Q: Here are the two chains we start from.
Target, a DUF2470 domain-containing protein from Euzebya: MGDGRAPAGTLPPMSDYQRAVDHMNADHADALVDIVRHVTGMHVTGVTITSMDDRGFDVEIVDDDTTGTARIPFPDGPIDPSAVRQVMVDMTRRARDEA
Starting binder, a nanobody: EVQLVESGGGLVQPGGSLRLSCAASGRTDSIATMAWFRQAPGQEREFVAGIRFDYSALLYADSVRGRFTNSRDNSKNTLYLQMNSLRAEDTAVYYCAAGETRDNRRLKSASYYDYWGQGTLVTVSS

This is the structural model for those sequences.
């Protein structure tokens, strides 16, 4: 019988990170491709974020007849959920300016 | 100079499993990528699975996705290919390749790998 601290929520719900994930995947697929190409140098044609935390995000990637995964760090260390939007904008801008 | 030696090939029934190993030696600190390619008789050498050491990036050909897993041991000198649910069309000589790559955009292209092993034969036959 659980009568005290519940470890199922060992972390707060990830709703703010998950909301950013959903938004980026739905509305900013081209930005994700640009970011991943810039950061990794890999020629990907599609990117989907699968998870995000305070240090970065995991992606599923595609390239013609291959699929794969990668981990993309946020450039300046851990961020809280309120900063995610601006960090993703900055990463996109950097990827496009330096392409 | 880098030397690559594959092992673990053999004869296996359809649905079976094999684990290939690629031991790297020499100046391995300059290696940024490693990959498995395979070549069936009368076919071109084709990309199977690759790993780029930074970003923990893993790529798989669609034909092996979900069945093969590429991994690297803690020493960073050995690449493994775990092959599950093997099919007759997986029959091939499997080659390990390594690159000091200066342009990671071509991980699937054999021409961008600097070092190659001798190959190990995998035969999937009932």
Which part of the target does the nanobody sit on?

A: On a patch running from the end of a helix (target V39 and T40) through a loop (G41, M42) to neighbouring strands: I61, T66 to R71, and P73. Beside it lies an acidic loop, D63 to D65. Binder residues are numbered straight along the chain, not by an antibody scheme. The second binding loop, CDR2, does most of the work. Y55, L58 and Y60 make backbone-to-backbone hydrogen bonds with target R71, T69 and T67, while A57 and L59 cover M42. From CDR3, L107 also touches M42, and K108 forms a salt bridge with D63 and D65. All of this, structures and outcomes alike, is computed by a prediction model; no experiment has tested it.

Q: Is it true that Y55→F/N104→G would leave binding to the target unaffected?

A: No, predicted binding would rise, and by a large margin. F55 still packs against target V39, T40 and P73 and keeps its backbone bond with R71, but loses the tyrosine side chain's hydrogen bond to the backbone of V39. G104, in CDR3, stays at the fringe near T40, G41 and M42, as N104 did. These contacts don't explain the gain, and the pair can't be split here. Both replacements are carried forward.

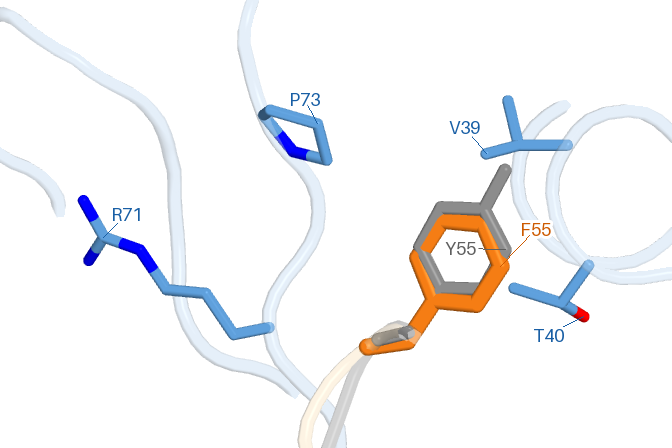
Y55→F near target V39, T40, R71 and P73 (blue), with the old side chain gray and the new one orange. These views use one predicted model apiece and draw its polar contacts as dashes; only those that persist from model to model count as bonds in the text.

Q: What's the binding verdict on F55→Q/L58→H, both in CDR2?

A: Unfavorable: much weaker predicted binding. Q55 still reaches target V39 and T40 but no longer P73, though its backbone bond with R71 holds. H58 keeps the backbone bond with T69 that L58 made. A likely reason is that polar glutamine suits this greasy pocket less well than an aromatic ring, but H58 may share the blame. The running best stays as it was.

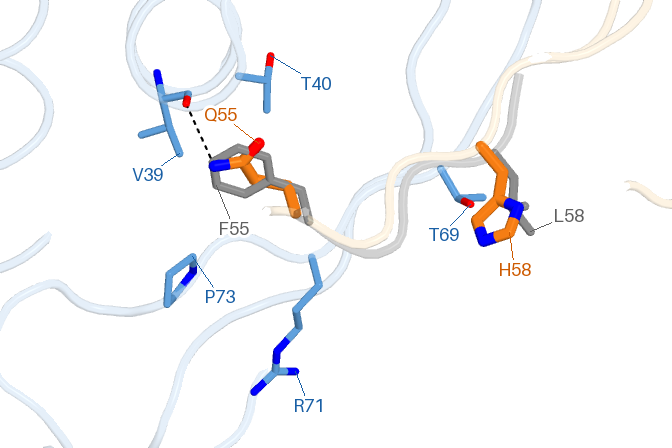
F55→Q/L58→H beside target V39, T40, T69, R71 and P73.

Q: How does A57→Q/L58→Y look for binding?

A: Unremarkable, with predicted binding about unchanged. Q57 trades A57's contact with target M42 for I61 and A70, and L107 loses its own touch on M42. Y58 keeps the backbone bond with T69. Contacts gained and lost may roughly cancel. Neither replacement is kept.

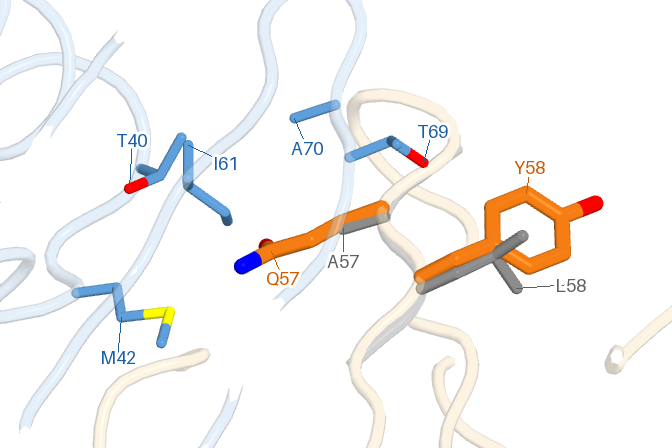
A57→Q/L58→Y beside target T40, M42, I61, T69 and A70.

Q: Is it true that F55→Y, which restores the original tyrosine alone, would leave binding to the target unaffected?

A: Yes, essentially unaffected, by the prediction. Y55 regains the side-chain hydrogen bond to the backbone of target V39 and keeps everything F55 had: V39, T40, P73 and the backbone bond with R71. The ring probably matters more than the hydroxyl. It also hints that the first mutant's gain didn't come from position 55 alone. F55 stays in the running best.

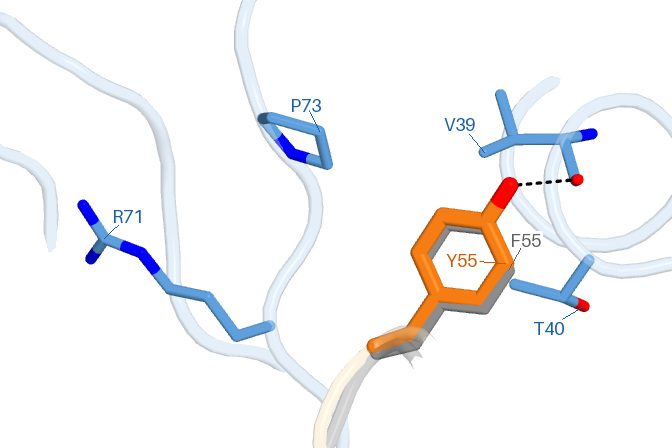
F55→Y beside target V39, T40, R71 and P73.

Q: What's the binding verdict on L59→H, further along CDR2?

A: Unfavorable: weaker predicted binding. L59 lies against target I61; H59 touches both I61 and M42, and R105 picks up H43, but A57 loses M42. So the count of contacts doesn't account for the drop. Histidine is more polar than leucine, which may suit this oily spot less. L59 stays.

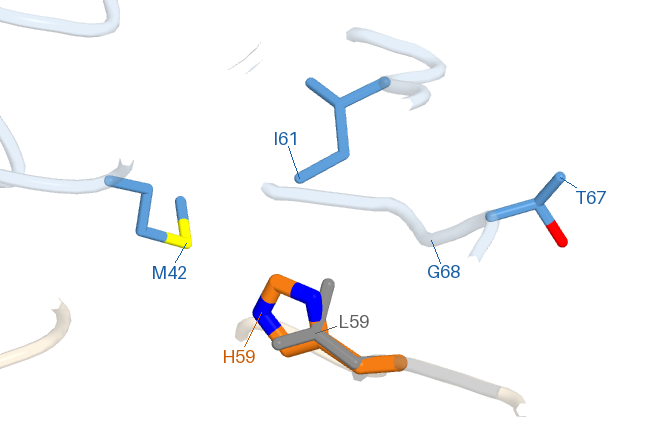
L59→H beside target M42, I61, T67 and G68.

Q: How does A57→I look for binding?

A: Promising: predicted binding improves. A57 touches only target M42, whereas I57 covers both M42 and T40. L107 gives up its contact with M42 in exchange. The larger greasy side chain probably buries more surface here. I57 joins F55 and G104 in the running best.

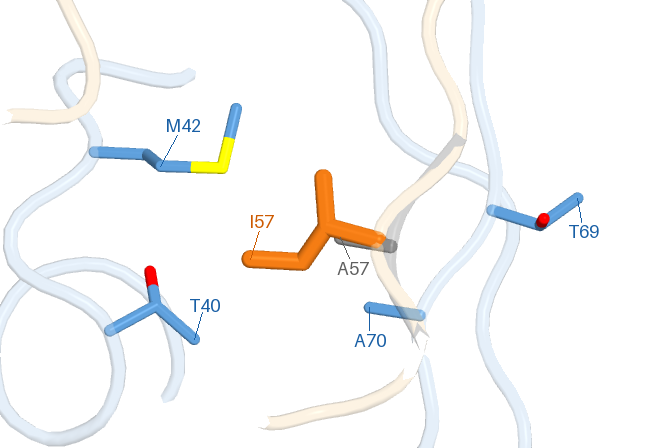
A57→I beside target T40, M42, T69 and A70.

Q: Is it true that L58→I would leave binding to the target unaffected?

A: Yes, essentially unaffected in the model. Position 58 meets the target through its backbone, bonded to the backbone of T69, and I58 keeps that bond. Swapping one greasy side chain for another of the same size probably matters little when the side chain isn't the part in contact. The running best keeps L58.

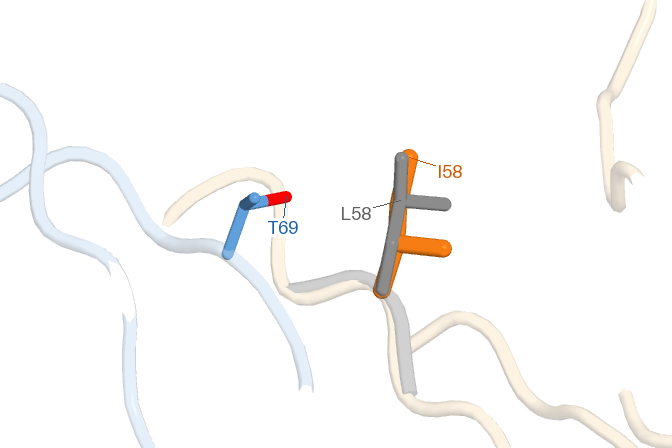
L58→I beside target T69.

Q: What's the binding verdict on K108→T, in CDR3 next to the acidic loop?

A: Indifferent: no real change predicted. K108 forms a salt bridge with target D63 and D65 and rests on T66; T108 has no charge and only grazes T66. Losing a charge pair at no visible cost suggests that the bridge adds little in this model. K108 stays in the running best all the same.

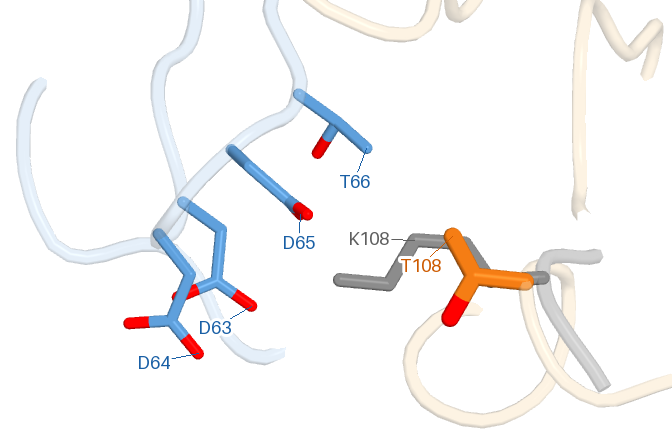
K108→T beside target D63, D64, D65 and T66.

Q: How does L59→I look for binding?

A: Unremarkable, with predicted binding about the same. I59 still covers target M42 and I61, as L59 does, and adds T66. The two side chains are equally greasy and equal in size, which fits the flat result. L59 is retained.

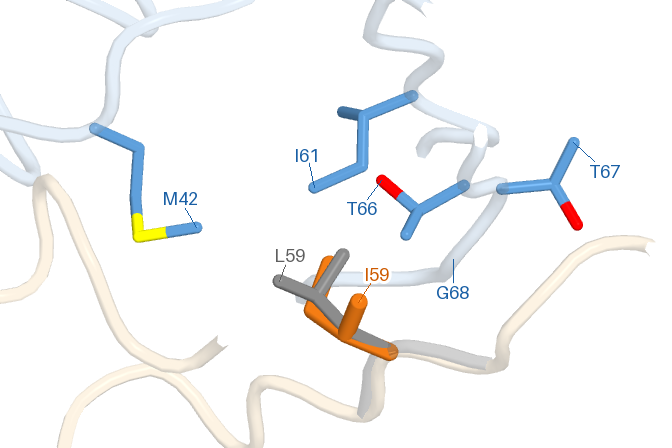
L59→I beside target M42, I61, T66, T67 and G68.

Q: Is it true that F55→Y, now tried alongside I57, would leave binding to the target unaffected?

A: Yes, essentially unaffected again, as predicted. The picture matches the earlier test: Y55 adds a side-chain hydrogen bond to the backbone of target V39, and the contacts with V39, T40, P73 and R71 persist. Either aromatic ring seems to fill the site. F55 remains.

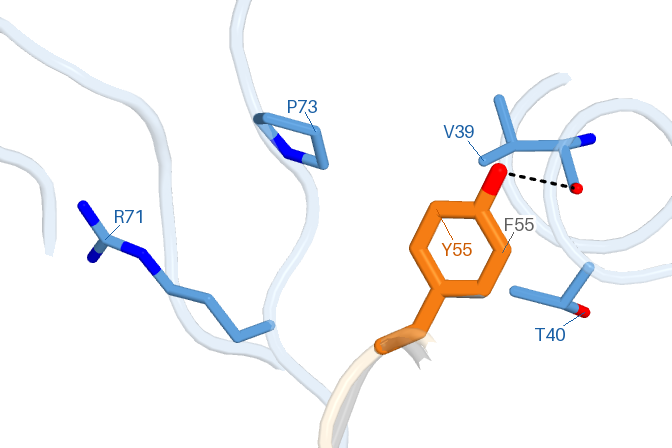
F55→Y, tried with I57 in place, beside target V39, T40, R71 and P73.

Q: What's the binding verdict on R52→N/F55→M?

A: Unfavorable: weaker predicted binding. R52 packs on target T40 and its side chain hydrogen-bonds to that residue's backbone; N52 has no lasting contact. M55 holds only T40, losing V39, P73 and the backbone bond with R71. New contacts from D62, G104 and R105 don't make up for it. The shorter N52 may simply not reach, but the two losses can't be separated. Neither replacement is carried forward.

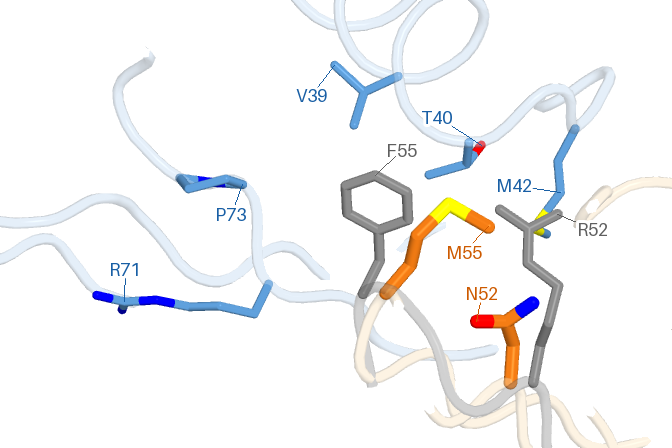
R52→N/F55→M beside target V39, T40, M42, R71 and P73.

Q: How does F55→G, on its own, look for binding?

A: Poor; predicted binding deteriorates badly. G55 has no lasting contact with the target, so V39, T40 and P73 lose their partner. S56 takes over a backbone bond with R71, and R65 and R105 gain hydrogen bonds to T67 and G41, yet these don't rescue the mutant. As this is a single replacement, the loss traces to position 55, most likely to the missing ring. F55 stays.

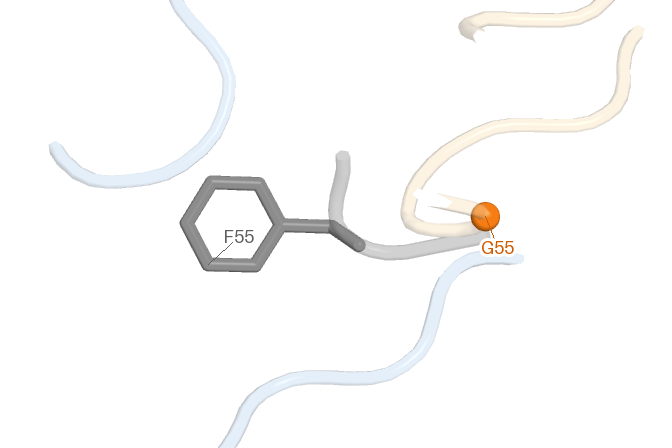
F55→G, with the old binder laid onto the new pose and no target residue close enough to be drawn.

Q: Is it true that I57→V/L58→G would leave binding to the target unaffected?

A: No, predicted binding would drop. V57 keeps target M42 but lets go of T40, and G58 keeps the backbone bond with T69. Glycine has no side chain and makes a chain more flexible, which may loosen this stretch, though the pair doesn't show which replacement costs more. I57 and L58 stay.

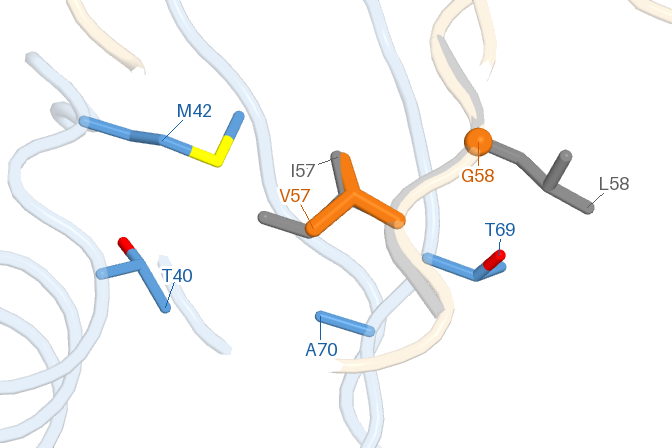
I57→V/L58→G beside target T40, M42, T69 and A70.

Q: What's the binding verdict on R52→L/F55→D?

A: Unfavorable: much weaker predicted binding. Both positions lose all their lasting contacts: R52's with target T40, and F55's with V39, T40, P73 and R71. A new contact between D62 and T66 is small compensation. A charged aspartate is a poor stand-in for a greasy ring, but L52 may contribute too. The running best is unchanged.

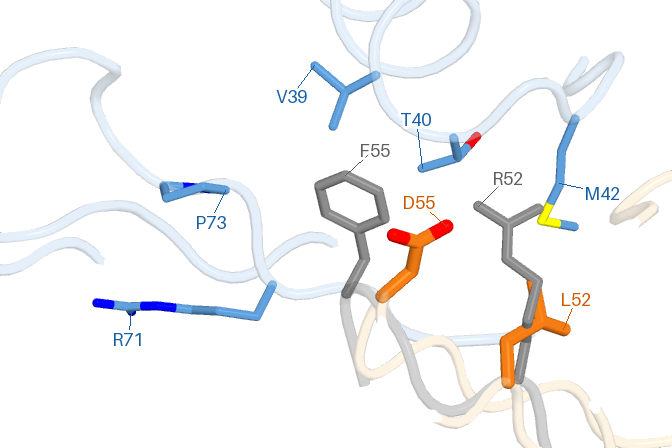
R52→L/F55→D beside target V39, T40, M42, R71 and P73.

Q: How does T33→A/I57→V look for binding? Position 33 is in CDR1 and has no lasting contact with the target.

A: Promising: predicted binding improves. A33 makes no lasting contact either. V57 keeps target M42 and gives up T40, while D62 gains T66. The contacts don't say why this pair helps, or which half does. It does suggest that V57 wasn't the main fault in the pair with G58. Both replacements enter the running best, beside F55 and G104.

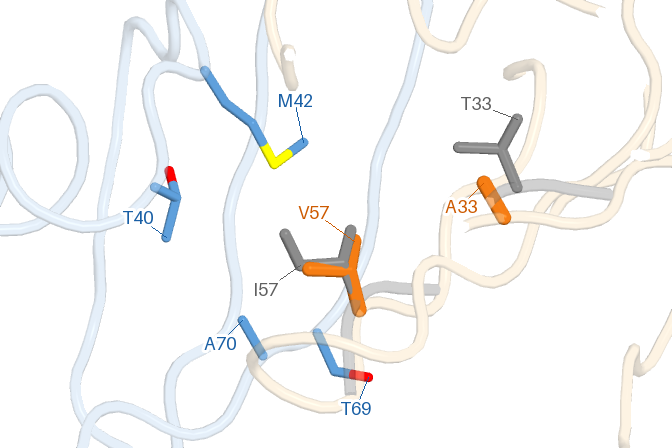
T33→A/I57→V beside target T40, M42, T69 and A70.

Q: Is it true that S56→I would leave binding to the target unaffected?

A: No, predicted binding would drop sharply. Both S56 and I56 only skim target T69, A70 and R71. The visible change is at D62, which loses its packing on T66 and its hydrogen bond to T67. Isoleucine is bulkier and greasier than serine, so it may disturb the loop, but the contacts only partly explain so large a fall. S56 stays.

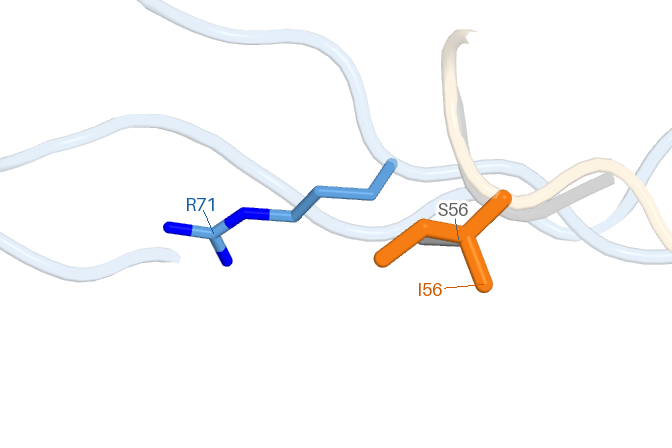
S56→I beside target R71.

Q: What's the binding verdict on R105→S, in CDR3?

A: Indifferent: no real change predicted. In the running best R105 only skims target G41, and S105 sits just as lightly near G41, M42 and H43. With so little contact at stake, a flat result is unsurprising. R105 is kept.

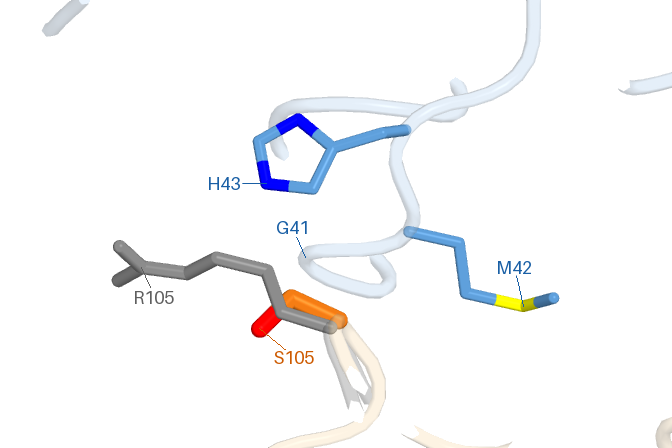
R105→S beside target G41, M42 and H43.

Q: How does F55→E/L107→F look for binding?

A: Poor; predicted binding deteriorates badly. E55 keeps target V39, T40 and the backbone bond with R71 but loses P73. F107 drops L107's contact with M42, and D62 loses its hydrogen bond to T67. A negative charge probably fits poorly where a greasy ring sat, though F107 may add to the damage. Both replacements are dropped.

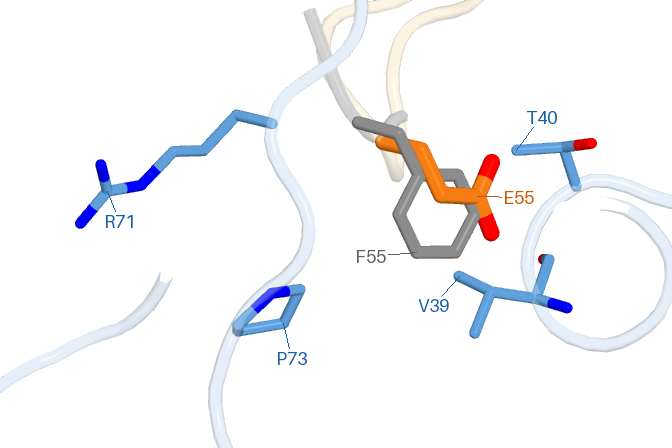
F55→E beside target V39, T40, R71 and P73.

Q: Is it true that L58→I/L107→I would leave binding to the target unaffected?

A: Yes, essentially unaffected, by the prediction. I58 keeps the backbone bond with target T69. I107 loses the contact with M42 that L107 had, so that contact seems to count for little. The running best is unchanged, and it is the best design overall: the starting nanobody with T33→A, Y55→F, A57→V and N104→G.

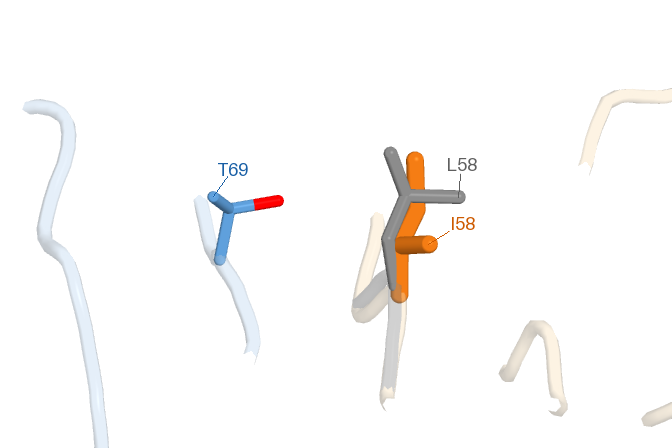
L58→I beside target T69.

Q: What does that final sequence look like, and how does it compare with the start?

A: It is predicted to bind far better than the start, with a confidently modelled interface. Whether it binds in reality is unknown.
Final binder: EVQLVESGGGLVQPGGSLRLSCAASGRTDSIAAMAWFRQAPGQEREFVAGIRFDFSVLLYADSVRGRFTNSRDNSKNTLYLQMNSLRAEDTAVYYCAAGETRDGRRLKSASYYDYWGQGTLVTVSS

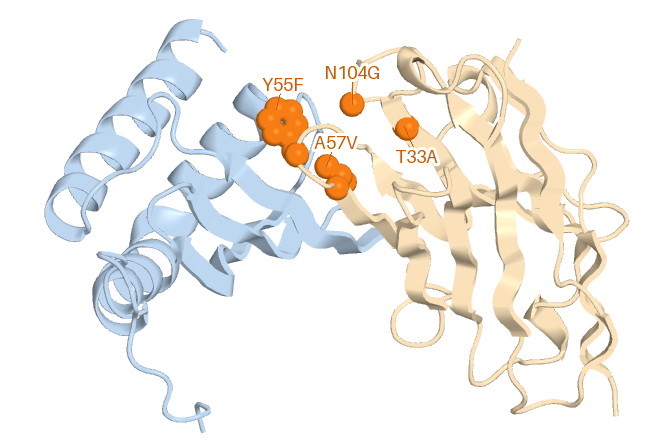
The whole final complex, with the target pale blue, the binder pale orange and the changed side chains as orange spheres.

Q: So what does this target want from a binder?

A: Above all, the predictions favor an aromatic ring at position 55, set against target V39, T40 and P73. Phenylalanine and tyrosine do equally well there, glycine alone is very costly, and glutamine, glutamate, aspartate and methionine all appear in losing pairs. Position 57, over M42, favors a branched greasy side chain: isoleucine beats alanine, and valine arrives in a winning pair. Position 59 wants leucine or isoleucine, not histidine. Position 58 works through its backbone bond with T69, so isoleucine serves as well as leucine; glycine and histidine are doubtful, having been seen only in losing pairs. Position 56 should stay small and polar, since isoleucine does great harm. R52 looks worth keeping for its grip on T40, although it was never changed alone. In CDR3, positions 105 and 108 tolerate replacement, even where a salt bridge to the acidic loop is lost, and 107 accepts isoleucine. G104 and A33 came in with winning pairs, so their own share remains open. What to avoid, then, is polar or charged side chains at 55, and bulk at 56.